Fitting a minibinder to an archaeal PilT domain protein

The surface this binder covers is a largely helical patch on a PilT domain protein from Archaeoglobales, where leucines and an isoleucine lie among polar and charged residues. The minibinder is 67 residues long. Every structure and binding outcome here comes from computation, with no experimental measurement behind it.

Target sequence: MAVLDTSVIIEIARGNRKALNAVLSEDNYFYITSITWFEIKVGAPKLAELNLVDSLECLSFDRKSADVAAEIYIKLKKDGKMVSLKDLFIGAICISNKEKLITMDSDFEILRDFGLEVVFIKQ

Starting binder: RLAWVLARVRGGEIVESEPVALLGSPAPRRPLSRRALRRVRRIARRAGLLEEEEPTFVVAVDVDDDD

Folding the sequences together gives this model.
């Protein structure tokens, strides 16, 4: 099982065969996060009409994920490192649920230090 | 059962439709039923894709056991 982030969902929805094949070679059951759900509904409403995000089980940003995100945020700040809150929350959901993340966004690399399993695919 | 379908529109019609994933299991490589294709067209119309020149997209639709 694997979590698809926003960048991956967008490219699949647009019919990008390279992205589609890479995702399907990795797993056969996928999640999204509630953060990705929000991003698609706000930033890509026409893509939301394709039923693609609705077809995937949605992992919530709950108290456990928030605790993980807070711990990571404090450690990054102490080390003088930055990650967007969006990427932090997505990564924390994946870590707390023990699910790998499939993404095109190299900004997730820093979260490997905190237990994120990430698979990078190309656009 | 939900399937991901890669589709293309030309001239307001679905001219290609390929089931590329059956979520939770290996995808069967066979044509969509008439009912599943109608669902693809309905979603494409609602999303405004039948009005575009030649869009390619992936849509999720329910497929029957005989799909």
């Amino acid at each position: 099982m694997a979590v698809l982030d926003t960048s991956v969902i967008i490219e699949i929805a647009r019919g990008n065969r390279k992205a589609l094949n890479a995702v399907l070679s990795e797993d056969n059951y996928f999640y999204i996060t509630s953060i990705t759900w929000f991003e698609i509904k706000v930033g890509a409403p026409k893509l939301a009409e394709l039923n693609l995000v609705d077809s995937l089980e949605c992992l919530s940003f709950d108290r456990k994920s928030a605790d993980v995100a807070a711990e990571i945020y404090i450690k990054l700040k102490k080390d003088g490192k930055m990650v967007s809150l969006k990427d932090l929350f997505i990564g924390a959901i994946c870590i707390s649920n023990k699910e790998k993340l499939i993404t095109m966004d190299s900004d997730f690399e820093i979260l490997r230090d905190f237990g994120l399993e990430v698979v990078f695919i190309k656009q | 059962r939900l399937a991901w379908v890669l589709a293309r529109v030309r001239g307001g019609e679905i001219v290609e439709s390929e089931p590329v994933a059956l979520l939770g299991s290996p995808a069967p490589r066979r044509p969509l039923s008439r009912r599943a294709l109608r669902r693809v067209r309905r979603i494409a119309r609602r999303a405004g894709l039948l009005e575009e020149e030649e869009p390619t997209f992936v849509v999720a639709v329910d497929v029957d056991d005989d799909d």

In the starting model, binder Trp4, on the first strand, rests against target Ile12, Leu20, Phe30, Leu52 and Leu56 and hydrogen bonds to Ser55. The binder's third strand makes backbone hydrogen bonds with target Ala13 and Leu50. Each design is made from and compared with the baseline, the best design so far.

How do A47R and L49I alter the interaction with the target?

Result: The predicted interaction is greatly diminished. Binder Ala47, in the helix, and Leu49, in the following loop, both graze target Leu50. The edited binder cannot be placed reliably. Arginine may be too large or too positive beside target Lys46, but either edit could be responsible.

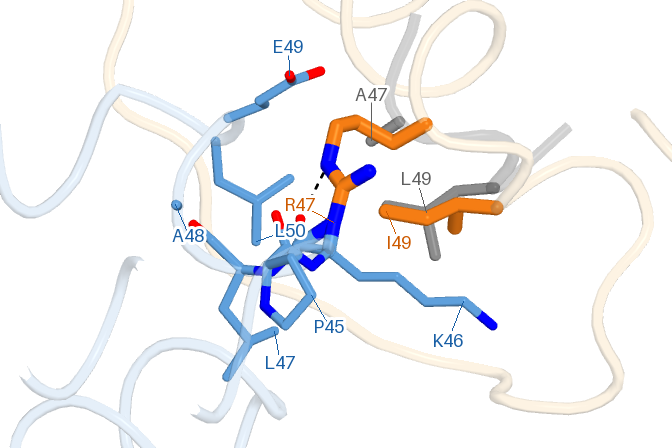
A47R and L49I near target Lys46, Glu49 and Leu50, with old side chains gray, new ones orange and target residues blue. The close-ups each come from a single predicted structure, whose polar contacts are dashed; the discussion ignores those that don't recur across predictions.

Is the design with V58L and V59A a tighter or a looser binder than the baseline?

Result: Tighter, by prediction, and it becomes the baseline. On the binder's third strand, Val58 touches target Ile12. The longer leucine also reaches Ala13, Leu20 and Leu52 while keeping the backbone bond to Ala13. Binder Ala59 still meets target Leu50 despite its smaller size. This design alone cannot tell us which edit helps.

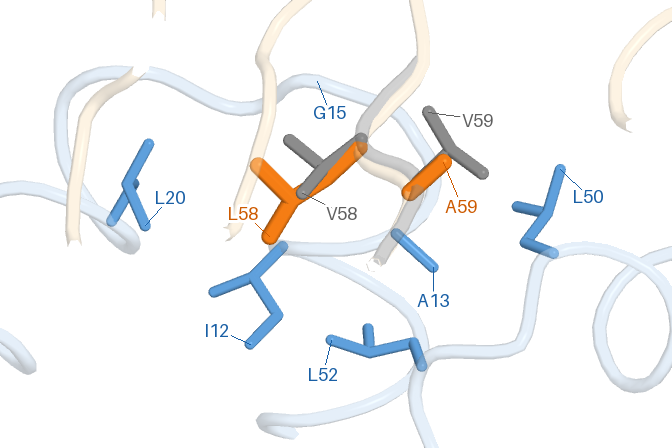
V58L and V59A among target Ile12, Ala13, Leu20, Leu50 and Leu52.

Do E18Y and R46Q give the binder better affinity?

Result: No, predicted affinity is poorer. On the second strand, binder Glu18 forms a salt bridge with target Arg17, which tyrosine replaces with a hydrogen bond. Binder position 46 only brushes target Glu49 before and after. Losing the charge pair is a plausible cost, though the edits are not separated.

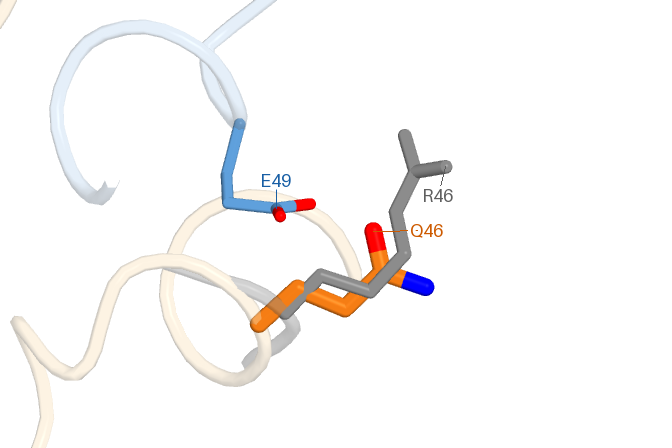
R46Q beside target Glu49.

Does G11R reduce the binder's affinity?

Result: Yes, predicted affinity falls sharply. Binder Gly11 sits in a loop without lasting target contact, and the arginine version finds no dependable binding position. Contacts do not explain this; the loop may need a backbone shape that glycine adopts easily.

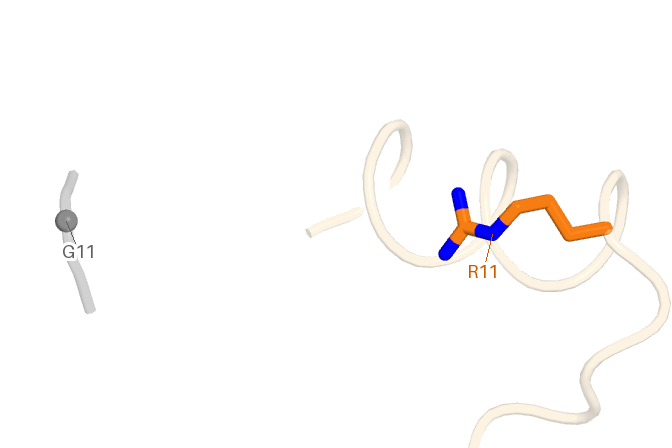
G11R, with the variant laid onto the earlier design's pose.

Is it true, as a colleague might suggest, that the design with F57L and L58F binds more poorly?

Result: Yes, it is predicted to bind more poorly. Binder Leu57 takes over the former contacts of Leu58, including the backbone bond to target Ala13, while Phe58 inherits target Leu50 from Phe57. The strand seems to slip by one residue to keep leucine in the same hollow, and binder Ala60 loses its backbone bond to target Leu50.

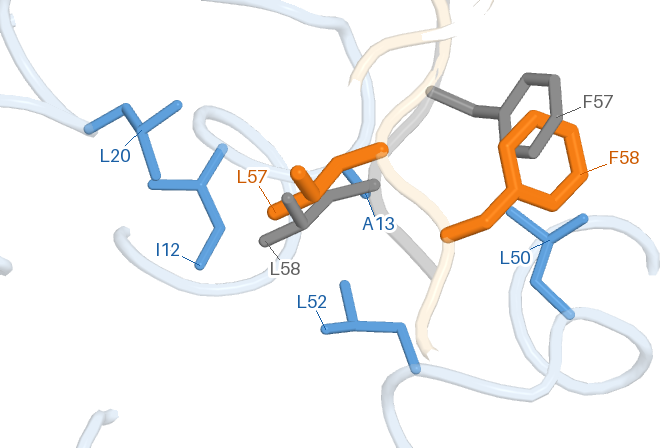
F57L and L58F near target Ile12, Ala13 and Leu50, with the old binder laid onto the new pose.

What does E18R do to the interaction?

Result: The modelled interaction is much weaker. The salt bridge to target Arg17 gives way to two neighboring positive charges, and binder Leu6 and Ala59 lose their contacts with target Gly15 and Leu50, respectively. Repulsion is the likely cause, consistent with the milder loss in the design carrying neutral tyrosine here.

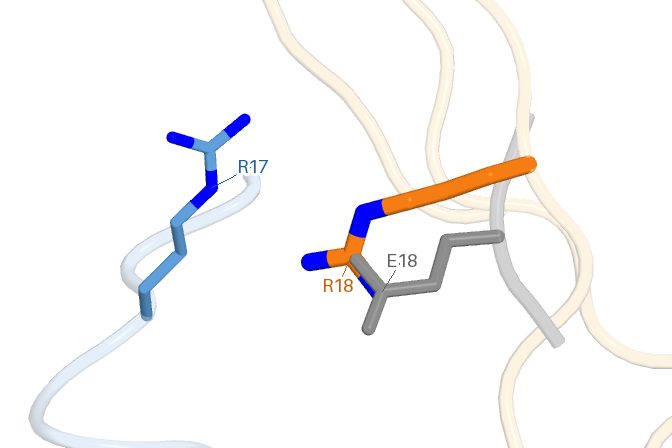
E18R beside target Arg17.

Do E18W and V20P make the binder tighter or looser?

Result: Far looser, in the prediction. The baseline pairs binder Glu18 with target Arg17 and binder Val20 with target Leu20, whereas this design yields no convincing complex. Tryptophan cannot supply the negative charge, and proline restricts the loop's backbone, so both may contribute.

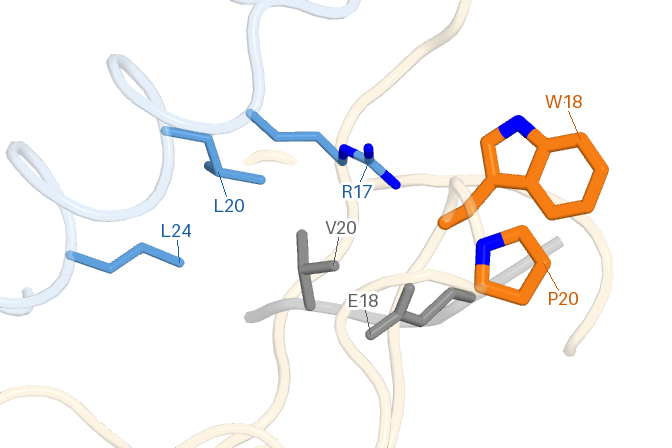
E18W and V20P near target Arg17, Leu20 and Leu24.

Do L49F and A59Y improve on the baseline's affinity?

Result: No, computed affinity is poorer. Binder Phe49 lies against target Lys46 and Leu50, where leucine made only glancing contact, and Tyr59 stays on Leu50. However, binder Ala60 loses its backbone bond to target Leu50 and its packing against Asn51. The added bulk may lift the strand away.

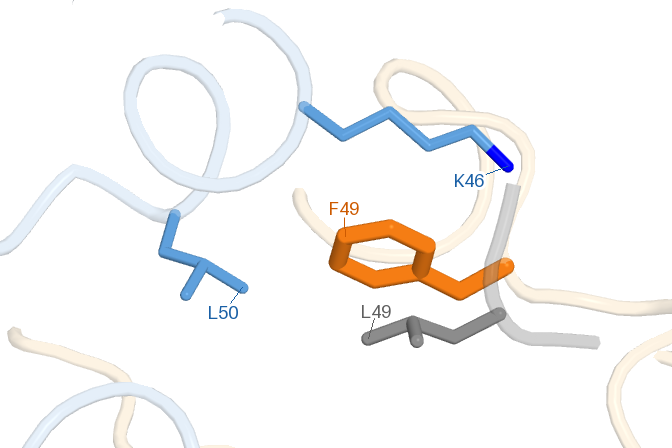
L49F beside target Lys46 and Leu50.

Does L58V lower affinity?

Result: No, predicted affinity stays about the same, and the baseline keeps Leu58. Valine gives up packing against target Ala13 and Leu20 but retains Ile12, Leu52 and the backbone bond. Since this design differs from the start only by V59A, that edit probably supplies much of the earlier gain.

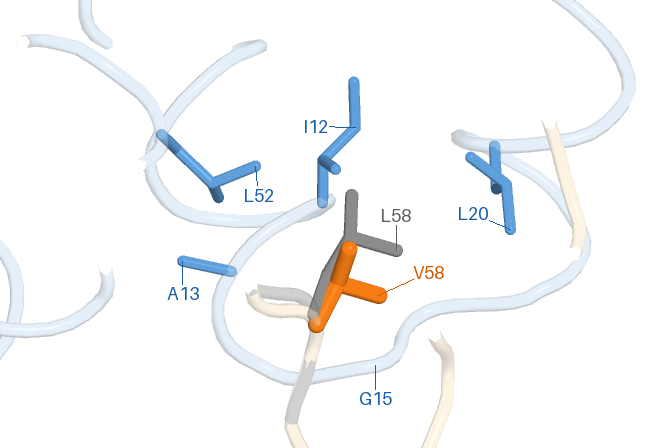
L58V among target Ile12, Ala13, Leu20 and Leu52.

Is it true that L6T and L23A weaken binding?

Result: No, predicted binding is stronger, and both edits join the baseline. Binder Leu23 hardly reaches target Ser55, whereas Ala23 nestles against target Asn28 and Tyr29 and forms a backbone bond with Asn28. Neighboring binder Leu22 picks up target Phe30 as Trp4 lets go of it. On the first strand, Thr6 trades leucine's contact with target Gly15 for faint ones with Arg17 and Leu20. A smaller side chain may let the loop settle closer, but the gain belongs to the pair.

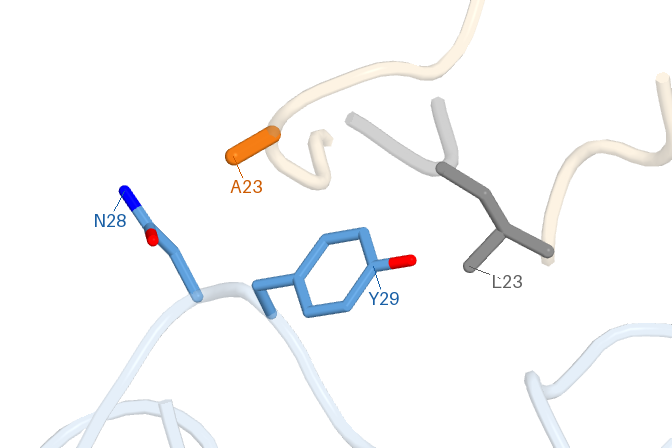
L23A beside target Asn28 and Tyr29, with the old binder laid onto the new pose.

How does P28L change the interaction?

Result: The predicted interaction is enhanced, and the edit is carried forward. Neither proline nor leucine at this binder loop position touches the target consistently, so contacts offer no explanation. Removing proline's constraint might help the loop arrange itself.

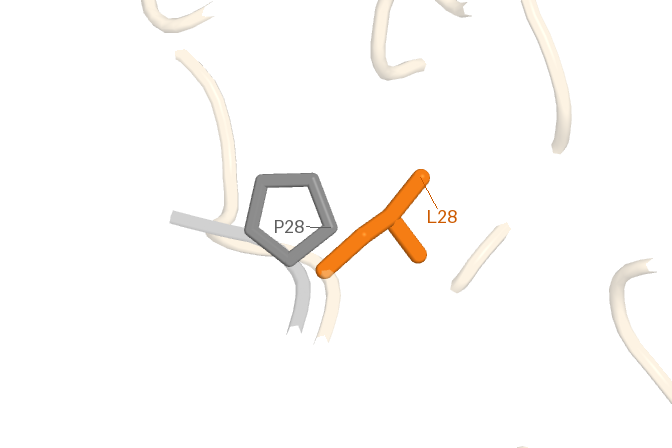
P28L in the binder, with no target residue close enough to draw.

With L2M and L49E, is binding tighter or looser?

Result: Much looser, as modelled. Binder Leu2 normally lies against target Asp54 and Ser55, and binder Leu49 skims target Leu50. No reliable arrangement emerges after the edits. Methionine is more flexible, and glutamate brings charge near a hydrophobic side chain; either could hurt.

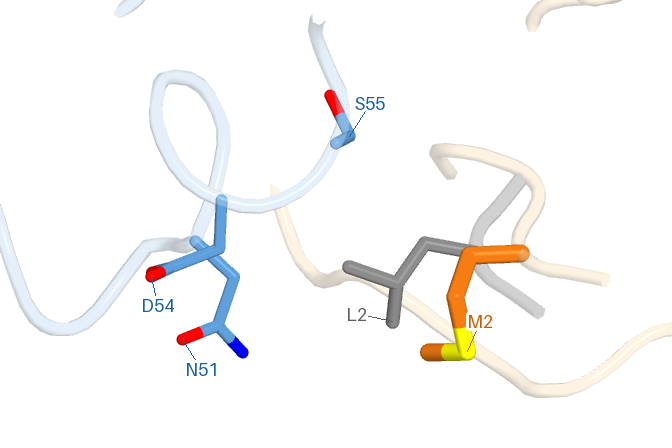
L2M near target Asn51, Asp54 and Ser55, with the variant laid onto the earlier pose.

Do A47Y and F57S yield better affinity?

Result: No, expected affinity is far poorer. Binder Ala47 and Phe57 both press on target Leu50 in the baseline, and the new design has no trustworthy placement. Tyrosine may crowd that leucine from the helix, while serine would strip its hydrophobic cover on the strand side.

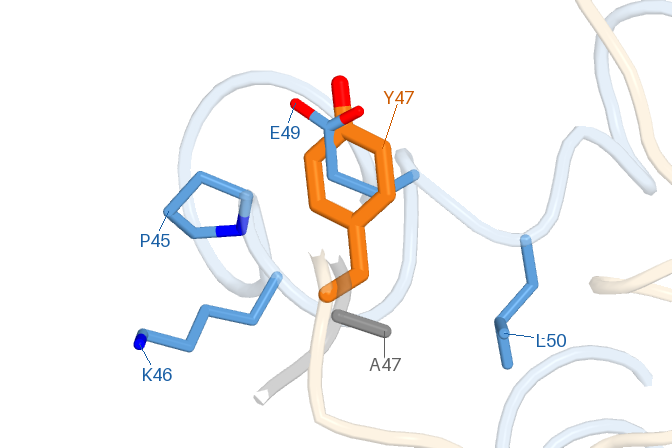
A47Y near target Lys46, Glu49 and Leu50, with the variant laid onto the earlier pose.

Does A60M reduce affinity?

Result: Yes, the predicted drop is large. Binder Ala60 hydrogen bonds through its backbone to target Leu50 and Asn51 and fits against Asn51 and Leu52. With methionine, the complex becomes uncertain. Such a close backbone approach probably leaves little room for a long side chain.

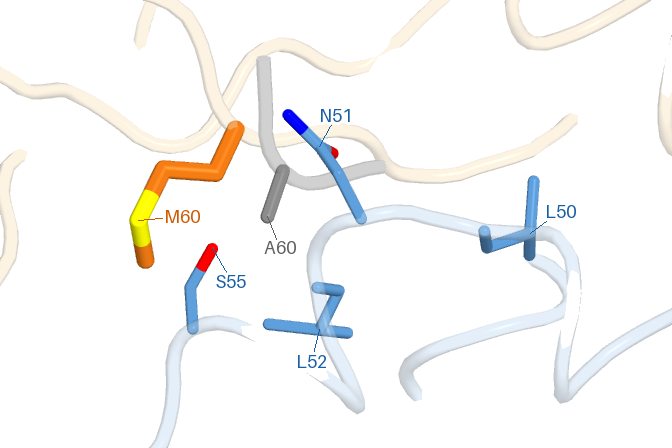
A60M among target Leu50, Asn51, Leu52 and Ser55.

Is it the case that G48Y and F57Y make a poorer binder?

Result: Yes, far poorer by prediction. Binder Gly48 has no persistent target contact, while Phe57 covers target Leu50. The edited binder's position is unresolved. Replacing glycine may strain the turn after the helix, or the new hydroxyl at binder position 57 may suit its oily surroundings badly.

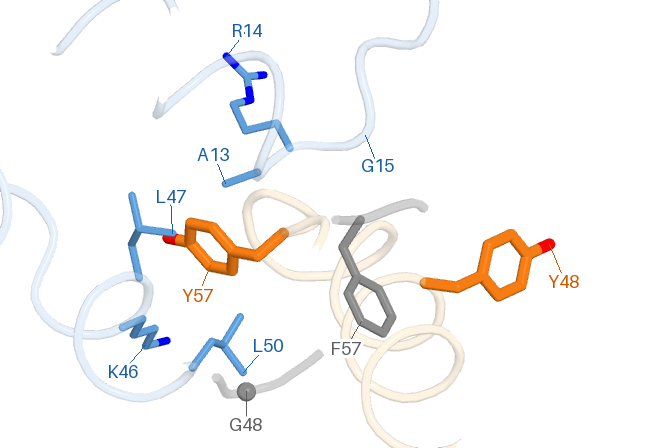
F57Y and G48Y near target Ala13, Arg14, Lys46 and Leu50.

How do L49S and L58M affect the interaction?

Result: The computed interaction is greatly diminished. In the baseline, binder Leu49 lightly meets target Leu50, and binder Leu58 sits among target Ile12, Leu20 and Leu52 with its backbone bonded to Ala13. After the edits, the model cannot settle on a bound arrangement. Serine removes hydrophobic surface, and flexible methionine may fit the hollow less well than branched leucine or valine, but their effects cannot be told apart.

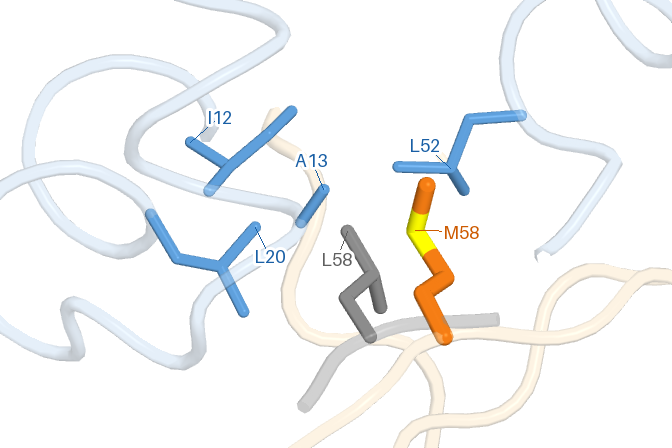
L58M among target Ile12, Ala13, Leu20 and Leu52, with the variant laid onto the earlier pose.

Is the design with T6L and A23L tighter or looser than the baseline?

Result: It is predicted to be far looser. Restoring both leucines removes the backbone bond from binder position 23 to target Asn28, along with binder Leu22's contact with target Phe30. Binder Trp4 regains target Leu24 and Phe30, and binder Glu18 pairs with target Arg17 again, but these apparently do not compensate. The comparison again favors Thr6 and Ala23 as a pair.

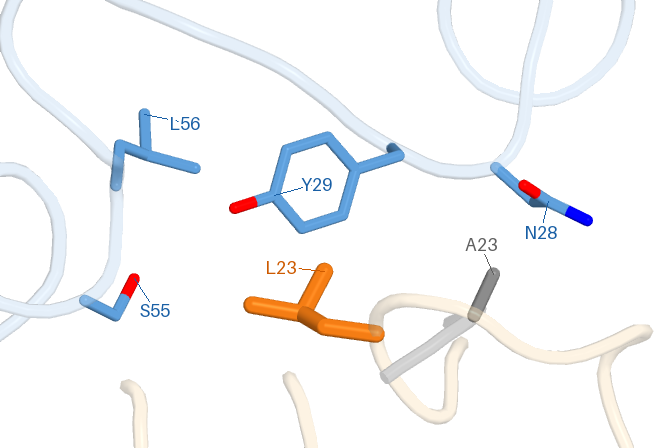
A23L near target Asn28, Tyr29, Ser55 and Leu56.

The best design overall carries L6T, L23A, P28L, V58L and V59A. It is predicted to bind far better than the start, and its interface is modelled with confidence.

Final binder: RLAWVTARVRGGEIVESEPVALAGSPALRRPLSRRALRRVRRIARRAGLLEEEEPTFLAAVDVDDDD

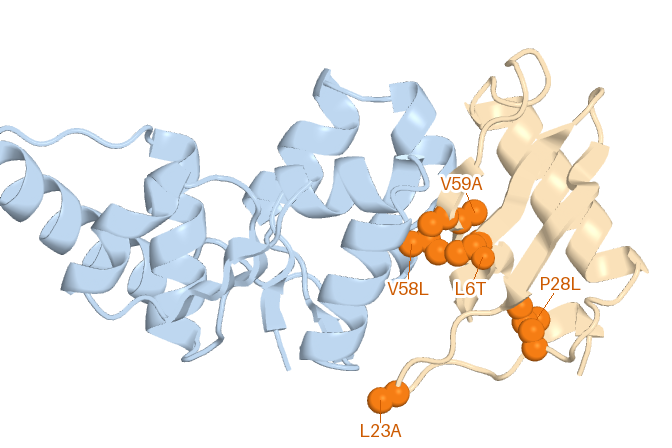
The whole final complex, with the target pale blue, the binder pale orange and the side chains that differ from the start as orange spheres.

Against this target, the predictions favor hydrophobic packing held in place by backbone hydrogen bonds. Binder Trp4 and a branched aliphatic side chain at position 58, either leucine or valine, cover the patch around target Ile12, Leu20 and Leu52. Binder Ile43, Ala47, Phe57 and Ala59 surround target Leu50. The backbone at binder positions 23, 58 and 60 bonds to target Asn28, Ala13 and Leu50, respectively, and small side chains seem to suit these close approaches: alanine at 59 and 60, and alanine at 23 together with threonine at 6. Away from the contacts, the predictions prefer glycine to arginine at binder position 11 and leucine to proline at 28.

They argue against a long side chain at binder position 60 and against positive charge at 18, near target Arg17. Glutamate fares best of the residues tried there, although its salt bridge is absent from the final model. Designs that enlarge binder Ala47 or Gly48, or replace Leu49 or Phe57, are all predicted to bind worse, but each carries a second edit, so these positions call for caution rather than firm rules.